Lecture notes: a two-helix binder on a tetratricopeptide repeat protein

The target is a tetratricopeptide repeat protein from Methanothrix, and the sequence shown may be only one domain of it. Repeats of this family are built from pairs of helices and often serve as docking surfaces for other proteins.

Target sequence: MMPRPGGERALAYSGLKDHDEALKASDKAVEIDPGYGQAWLDRGILLQEMGRAEEALFALDRALSIQPDNLDALSTKAEALTVLGRYQEAEAAFYQAMDMDSERYETGDSEVDWLL

The binder is a minibinder of 72 residues, with two helices that face the target.

Starting binder sequence: LKEEIKEIYQIAKEIREKVKEAFKKEAEISESNSEEKKEEEAEIKELLSELLEAFKELRKLKRIEEEEEKKQ

Predicted starting complex, target first:
């Protein structure tokens, strides 16, 4: 665990208190507009950065319930699942992101969805 | 740029197939062979990390593509 130029300064200056302030702002954002998927996504990313992967998953699932094809939410969810050791679920989330995004680019050939 | 995005999709598909094979190998390892299971689990974690990096690059490239198309 070597000192990092940004990491040590962030820990000393930002600390858990700065994360707590960001989380409070996130709480207000999702309270104000619970249907705003971006707020849930931002919350999931924040919680993942804080190392609270299970809480991140909850926020990311909320974001996905609002926008199921949100690639950022799917990839962040897969990252959180990987951290938690839930590798099969992580792989499924990555595949889902890839499959949905491919449909957008390839004009929606549904038979090209190789779910296999 | 679109070609690069398609290449990343193909890489991600190949990694997924490797992950599926690694899951099969891990499931076939006896629970008493904890070192072998740990090695296979580490491979799965590494493959998923590579897949994550591929998706991060994909997102970056797609954002760049959208900005360029707006300029044109």

All structures here are computed models, and every effect on binding is an estimate from them that no experiment has tested.

The site lies mostly on target helices. Its greasy and aromatic part includes L71, Y87, A90, F94, Y95, A97, M98 and W114. Around this run acidic residues: D72, E79, E91, E103 and E111 on helices, and D101 in a loop. The basic residues R104 and, nearby, R86 are exceptions. In the starting model, binder helix 1 brings Y9, K13, R16, V19 and F23 to the target, while helix 2 brings L48, L51, L52, F55, R59 and K62. The binder's L48, L51, L52 and F55 all touch the target's F94. R16 pairs with E91, R59 with D72, and K62 with D101.

Each candidate below is compared with the parent sequence, meaning the best design so far. A change is carried forward only when the candidate replaces the parent. Try to guess each outcome from the chemistry before reading it.

1. The first candidate carries Y9F, on helix 1 of the binder. In the parent sequence Y9 rests against the target's M98 and S102 and hydrogen-bonds to D101. Under the Y9F variant, interaction with the target is predicted to be disfavoured, so the parent stays as it is. The model gives no dependable placement for F9, so its contacts cannot be read. Phenylalanine keeps the aromatic ring but lacks the hydroxyl, so the likely cost is the lost hydrogen bond to D101.

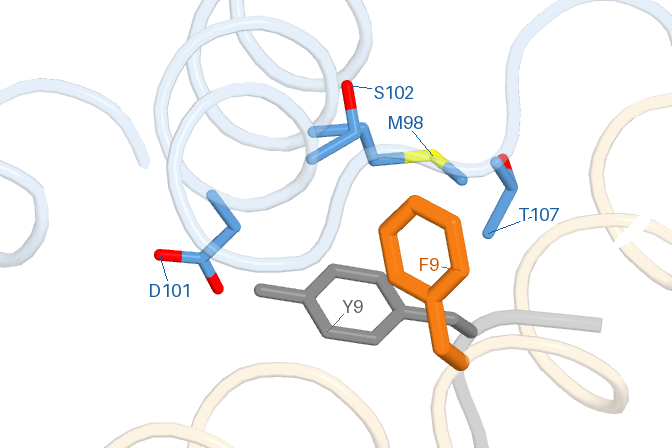
Close-up of Y9F, with the old side chain in gray, the new one in orange, and target residues M98, D101, S102 and T107 in blue. These views use one predicted model apiece and draw its polar contacts as dashes; some don't hold up in repeat predictions, and the text doesn't count them.

2. This candidate joins two changes, R16F/S49E. R16, on helix 1, forms a salt bridge with the target's E91 and lies against Y95. S49, on helix 2, has no lasting contact with the target. Computed for R16F/S49E: tighter binding to the target. Both changes are carried forward. F16 now touches E91, F94, Y95, M98 and W114, while E49 still reaches nothing on the target. Elsewhere, the binder's E41 loses its contact with Y87. A plausible reading is that a large aromatic side chain suits this mostly greasy pocket better than a charged one, though S49E came along and its share is unknown.

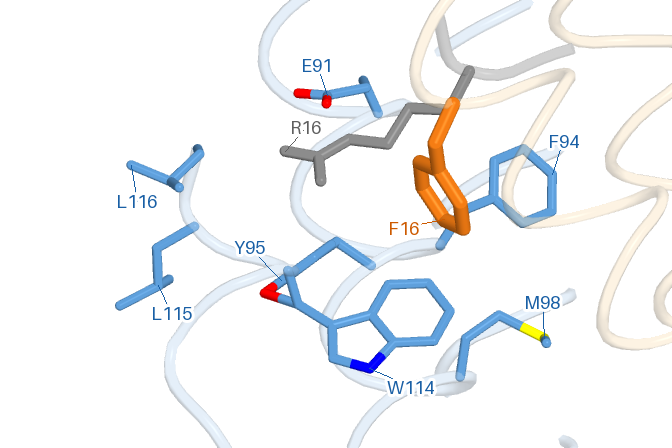
Close-up of R16F, with target residues E91, F94, Y95, M98, W114, L115 and L116.

3. Three changes on helix 1 come together here, Y9R/A12H/K20R. Y9 now touches the target's M98, S102 and T107, A12 touches M98, and K20 has only marginal contact with E91, D113 and L115. Applied to the parent sequence, Y9R/A12H/K20R is predicted to be roughly binding-neutral, and none of it is kept. R9 forms a salt bridge with E106, R20 forms one with E91, and H12 stays against M98. The binder's I5 lets go of Y105. The new charge pairs perhaps do no more than make up for the tyrosine contacts given up, but the three effects cannot be separated.

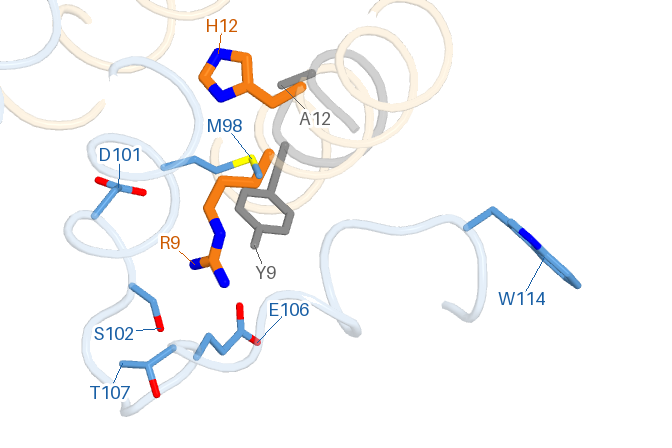
Close-up of Y9R and A12H, with target residues M98, D101, S102, E106, T107 and W114.

4. The single change is E66A, near the end of helix 2. E66 has no lasting contact with the target. For binding to the target, E66A is predicted to be close to neutral, and the parent sequence stands. A66 makes no contact either. F16 loses its touch on W114 in this model, with little predicted consequence. Removing a charge that meets nothing on the target would be expected to matter little.

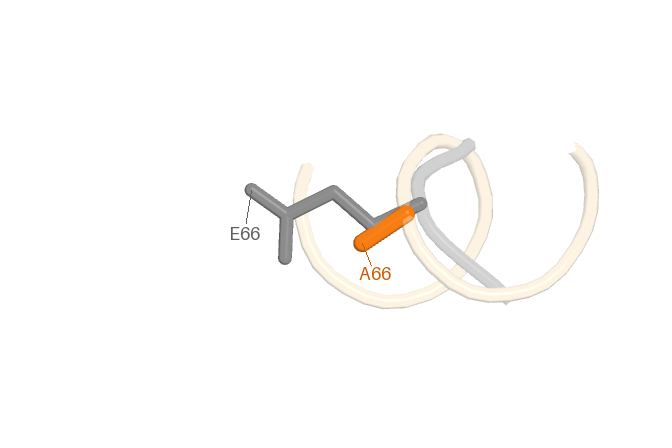
Close-up of E66A, with the old binder laid onto the new pose and no target residue near enough to be drawn.

5. The next candidate is K6L/L58R, one change on each helix. K6 has marginal contact with the target's Y105, and L58 lies against M98. Under the K6L/L58R variant, interaction with the target is predicted to be essentially unaffected, so neither change is kept. L6 finds no lasting contact. R58 forms a salt bridge with D101 in place of the leucine's contact with M98. One greasy contact is traded for one charged contact, which may be why the sum hardly moves.

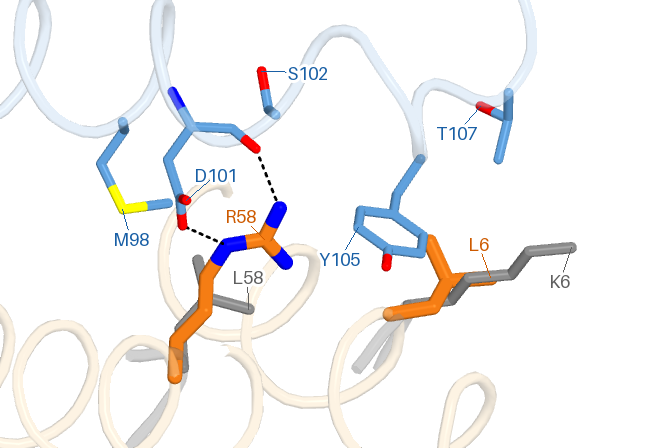
Close-up of L58R and K6L, with target residues M98, D101, S102, Y105 and T107.

6. Position 9 returns with Y9H, alone this time. The parent's Y9 touches the target's M98, S102 and T107. Computed for Y9H: nearly unaltered binding to the target. The parent sequence keeps its tyrosine. H9 still touches M98 and hydrogen-bonds to D101, while the binder's I5 loses Y105. Histidine is both aromatic and polar, so it can plausibly stand in for tyrosine here in a way that phenylalanine, which cannot hydrogen-bond through its side chain, does not.

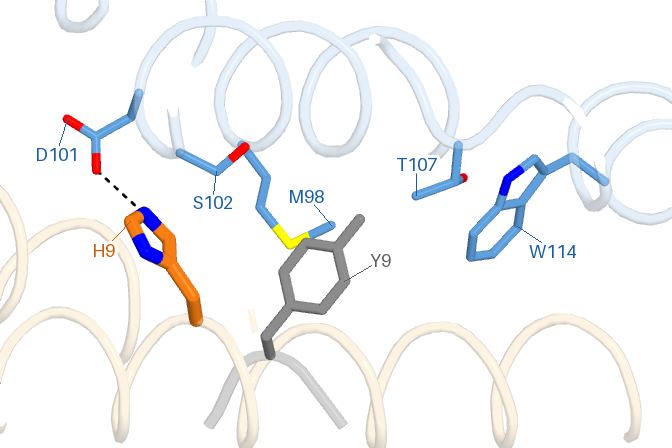
Close-up of Y9H, with target residues M98, D101, S102, T107 and W114.

7. This candidate carries L52A, in the middle of helix 2. L52 touches the target's E79 and F94. Applied to the parent sequence, L52A is predicted to favor binding, and it is carried forward. A52 keeps E79 but loses F94. Around it, L48 gains A90, K56 gains a salt bridge with E79, and R59 gains I45. Against that, Y9 loses M98, F16 loses W114 and V19 loses E91. The contacts alone do not settle the matter. One inference is that the smaller side chain relieves crowding and lets its helix 2 neighbours fit better.

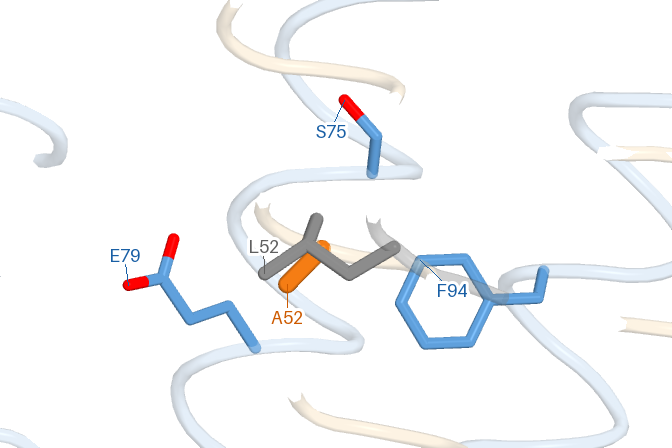
Close-up of L52A, with target residues S75, E79 and F94.

8. Here the changes are K6L/K13Y, both on helix 1. K6 has no lasting contact in the new parent sequence, and K13 only grazes the target's M98. For binding to the target, K6L/K13Y is predicted to be about neutral, and it is not kept. L6 now touches Y105 and E106. Y13 touches M98, W114 and L115 and hydrogen-bonds to S102. Y9 also regains M98 and its hydrogen bond to D101, and A12 gains M98. On helix 2, however, L48 loses A90, and R59 loses I45 and a hydrogen bond to T76. The gains on one helix may be offset by the losses on the other.

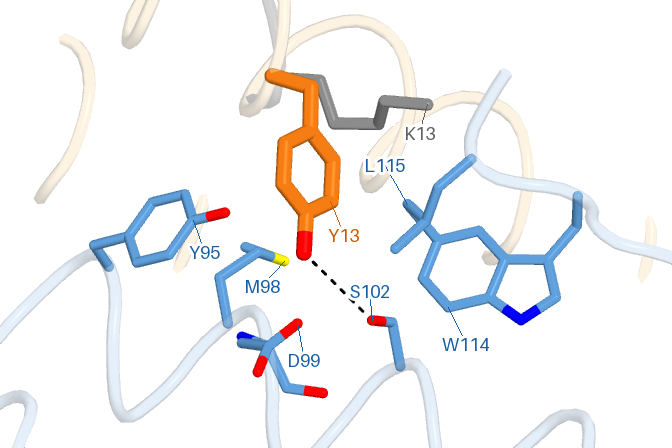
Close-up of K13Y, with the old binder laid onto the new pose and target residues Y95, M98, D99, S102, W114 and L115.

9. The pair K13H/L48H puts a histidine on each helix. K13 grazes the target's M98, while L48 sits among T82, Y87, A90 and F94. Under the K13H/L48H variant, interaction with the target is predicted to be strongly disfavoured, and the parent sequence stays. Neither histidine has a placement the model can be trusted on, so there are no new contacts to compare. A polar ring in place of a leucine in a largely greasy pocket is a likely cause, but the two changes are not separated.

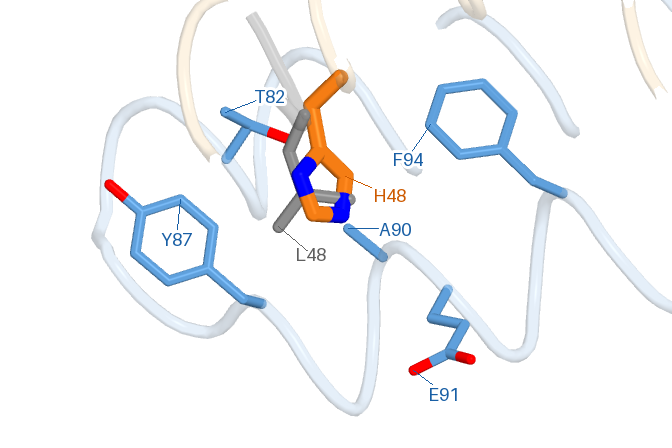
Close-up of L48H, with target residues T82, Y87, A90, E91 and F94.

10. Three helix 2 positions change at once in L48F/F55L/R59Y. L48 touches the target's T82, Y87, A90 and F94. F55 touches L71, S75, F94, A97 and M98. R59 touches I45 and D72 and hydrogen-bonds to T76. Computed for L48F/F55L/R59Y: much weaker binding to the target. All three are dropped. The model again offers no reliable pose. The two greasy replacements stay greasy, so polarity cannot be the whole story. Changed size and shape at positions 48 and 55 may matter, but no single change can be blamed.

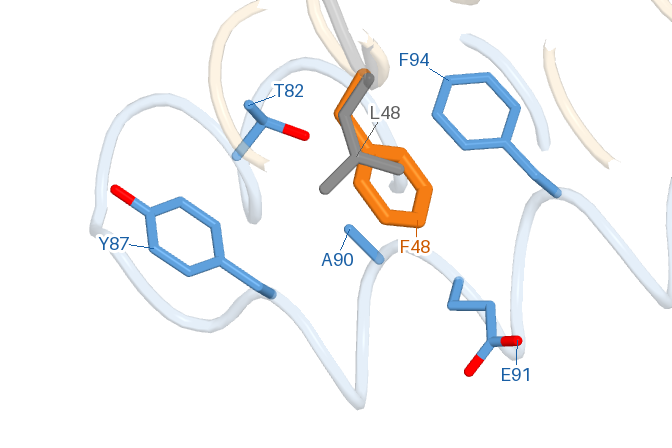
Close-up of L48F, with the variant laid onto the parent's pose and target residues T82, Y87, A90, E91 and F94.

11. Two aromatic positions on helix 1 change in F16Y/F23L. F16 touches the target's E91, F94, Y95 and M98, and F23 touches Y87, Q88 and E91. Applied to the parent sequence, F16Y/F23L is predicted to be more or less binding-neutral, and it is not adopted. Y16 keeps E91, Y95 and M98 and adds a hydrogen bond to E91, but loses F94. L23 keeps all three of its contacts. V19 gains E91, while F55 loses L71 and R59 loses both I45 and T76. Tyrosine and leucine are still large and mostly greasy, which would explain why the site appears to accept them.

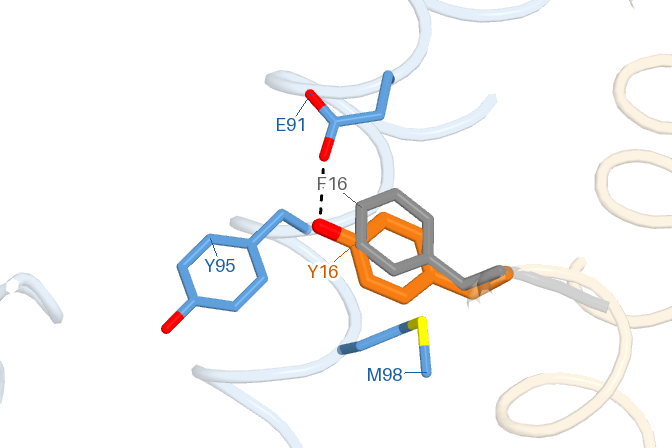
Close-up of F16Y, with the old binder laid onto the new pose and target residues E91, Y95 and M98.

12. The change is A12E, on helix 1. A12 is only in marginal contact with the target's M98. For binding to the target, A12E is predicted to be beneficial, and it is carried forward. E12 forms a salt bridge with R104, and Y9 now touches R104 as well. F16 loses F94 and R59 loses I45. Since this is a lone change, the gain can be assigned to it, and the likely reason is that an acidic side chain meets one of the few basic residues at the site.

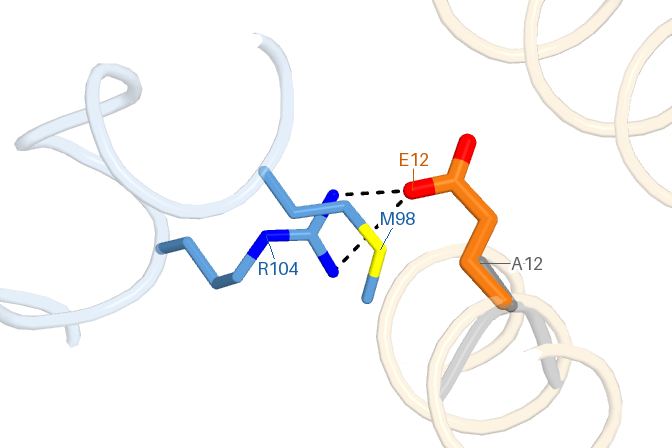
Close-up of A12E, with the old binder laid onto the new pose and target residues M98 and R104.

13. Position 6 changes again, now alone, as K6Y on helix 1. K6 has no lasting contact with the target. Under the K6Y variant, interaction with the target is predicted to be largely unaffected, and the lysine stays. Y6 touches T107. One contact with a small residue at the margin of the site is probably too little to count.

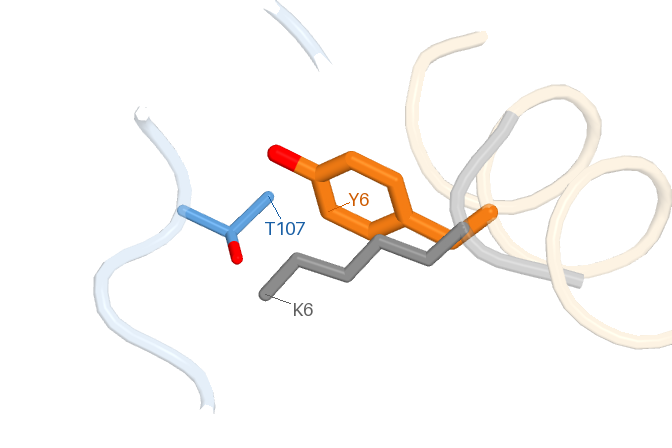
Close-up of K6Y, with target residue T107.

14. This candidate carries L51N, on helix 2. L51 lies against the target's F94. Computed for L51N: much weaker binding to the target. The parent sequence keeps its leucine. N51 has only slight contact with F94, and the whole pose shifts. I5 gains Y105 and Y9 gains M98 and S102, but Y9 loses R104, F55 loses F94 and R59 loses D72. The change stands alone, so the loss belongs to it. A polar side chain is likely a poor partner for the aromatic F94.

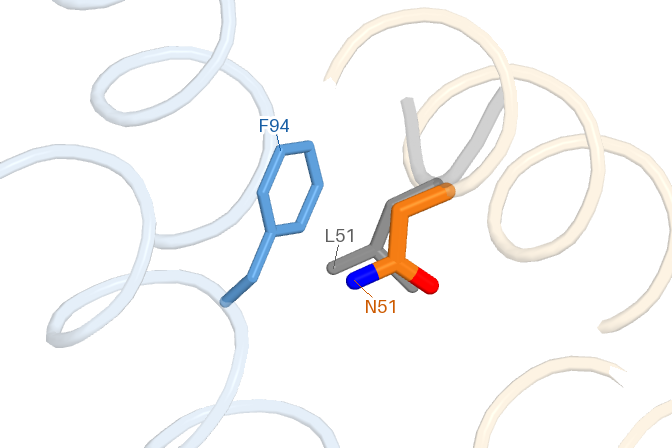
Close-up of L51N, with target residue F94.

15. Next comes K6H/L58Y, one change on each helix. K6 touches nothing lasting, and L58 is in slight contact with the target's D101 and R104. Applied to the parent sequence, K6H/L58Y is predicted to disfavor binding strongly, and it is set aside. Yet H6 hydrogen-bonds to Y105, and Y58 both touches D101 and hydrogen-bonds to it. Y9 loses R104, while R59 trades D72 for L71. These contacts do not explain so large a drop. Other changes at position 6 have mattered little, which casts suspicion on L58Y without proving it.

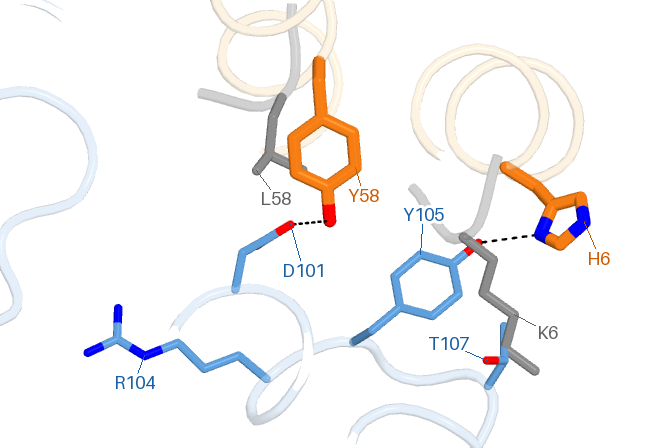
Close-up of L58Y and K6H, with target residues D101, R104, Y105 and T107.

16. Three changes arrive together in S30R/R59I/K71Q. S30, in a loop, and K71, on helix 2, have no lasting contact with the target. R59, on helix 2, touches D72. For binding to the target, S30R/R59I/K71Q is predicted to be beneficial, and all three are carried forward. I59 still touches D72, while R30 and Q71 reach nothing. The side chain of Y9 gains a hydrogen bond to the backbone of R104, and K62 gains L71. The contacts do not show which change is responsible.

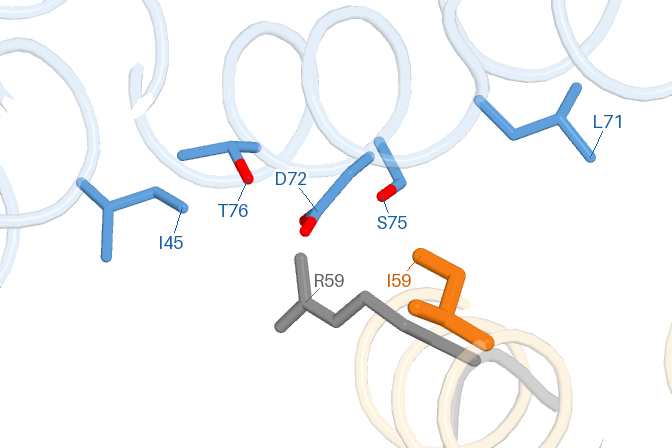
Close-up of R59I, with target residues I45, L71, D72, S75 and T76.

17. The change is K2H, near the start of helix 1. K2 has no lasting contact with the target. Under the K2H variant, interaction with the target is predicted to be practically unaffected, and the lysine remains. H2 makes no lasting contact either, so little change is what one would expect.

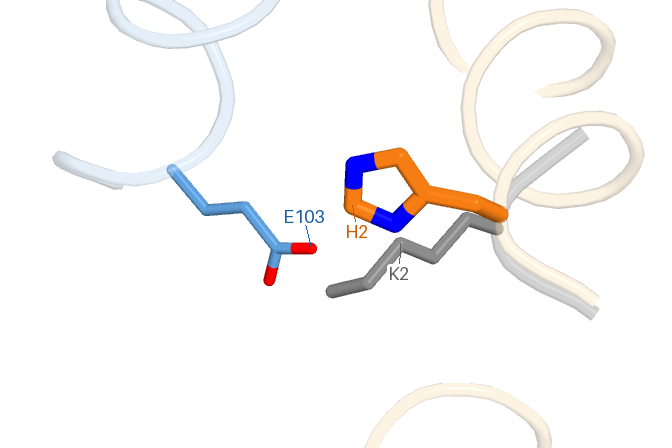
Close-up of K2H, with target residue E103.

18. The last candidate is E12Q/L48H/E65R. E12 forms a salt bridge with the target's R104, L48 touches T82, Y87, A90 and F94, and E65, on helix 2, sits close to E103, which has the same charge. Computed for E12Q/L48H/E65R: far weaker binding to the target. None of the three is kept. The model gives no trustworthy placement for any of them. Glutamine has no charge to offer R104, and histidine is more polar than leucine, so either could contribute. Whether E65R helps or harms is hidden by the company it keeps.

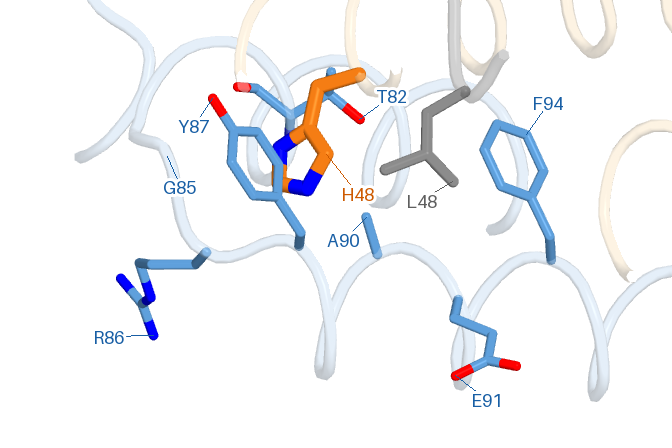
Close-up of L48H, with the variant laid onto the parent's pose and target residues T82, G85, R86, Y87, A90, E91 and F94.

The overall best is therefore the parent sequence left after candidate 16. It carries A12E, R16F, S30R, S49E, L52A, R59I and K71Q, and is predicted to bind far better than the starting design.

Final binder sequence: LKEEIKEIYQIEKEIFEKVKEAFKKEAEIRESNSEEKKEEEAEIKELLEELAEAFKELIKLKRIEEEEEKQQ

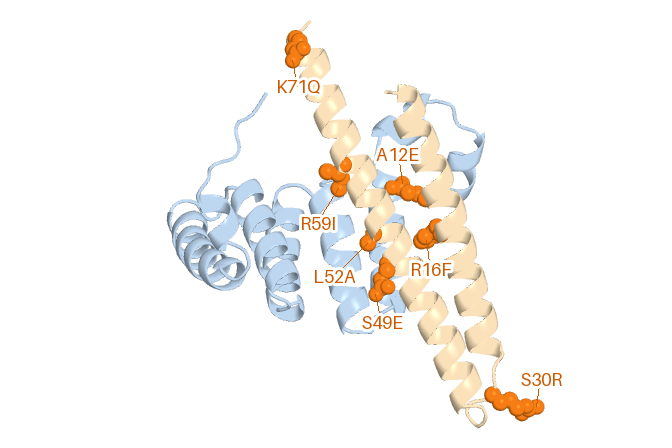
The whole final complex, with the target in pale blue, the binder in pale orange, and the side chains that differ from the start as orange spheres.

What does this target want from a binder? The predictions favor a greasy core on helix 2, set against the target's F94 and its neighbours. Position 51 gives the clearest evidence: leucine is favored, and asparagine alone is costly. Leucine is also the safest choice at position 48, since every candidate that replaced it fared far worse, though always alongside other changes. F55 belongs to the same core but was changed only within a group. Bigger is not always better, because alanine beats leucine at position 52.

On helix 1, position 16 favors a large aromatic residue near E91, Y95 and M98. Phenylalanine arrived with S49E, and tyrosine held level alongside F23L. Position 23 seems to accept phenylalanine or leucine. Position 9 favors a side chain that can make polar contacts: phenylalanine did worse in the starting sequence, while histidine held level later.

Charge should answer charge. A glutamate at position 12 suits R104. Basic residues suit the acidic rim, as the final model suggests with K56 to E79, R63 to D72, and K62 to D101 and E103. E65 still sits near the like-charged E103, a flaw that remains unresolved. Position 59 accepts isoleucine, at least in the company of S30R and K71Q.

Avoid polar replacements in the leucine core, and be wary of tyrosine at position 58, where the evidence is only a pair. Expect little from positions 2 and 66, which do not reach the target, or from position 6, where new contacts brought no predicted gain.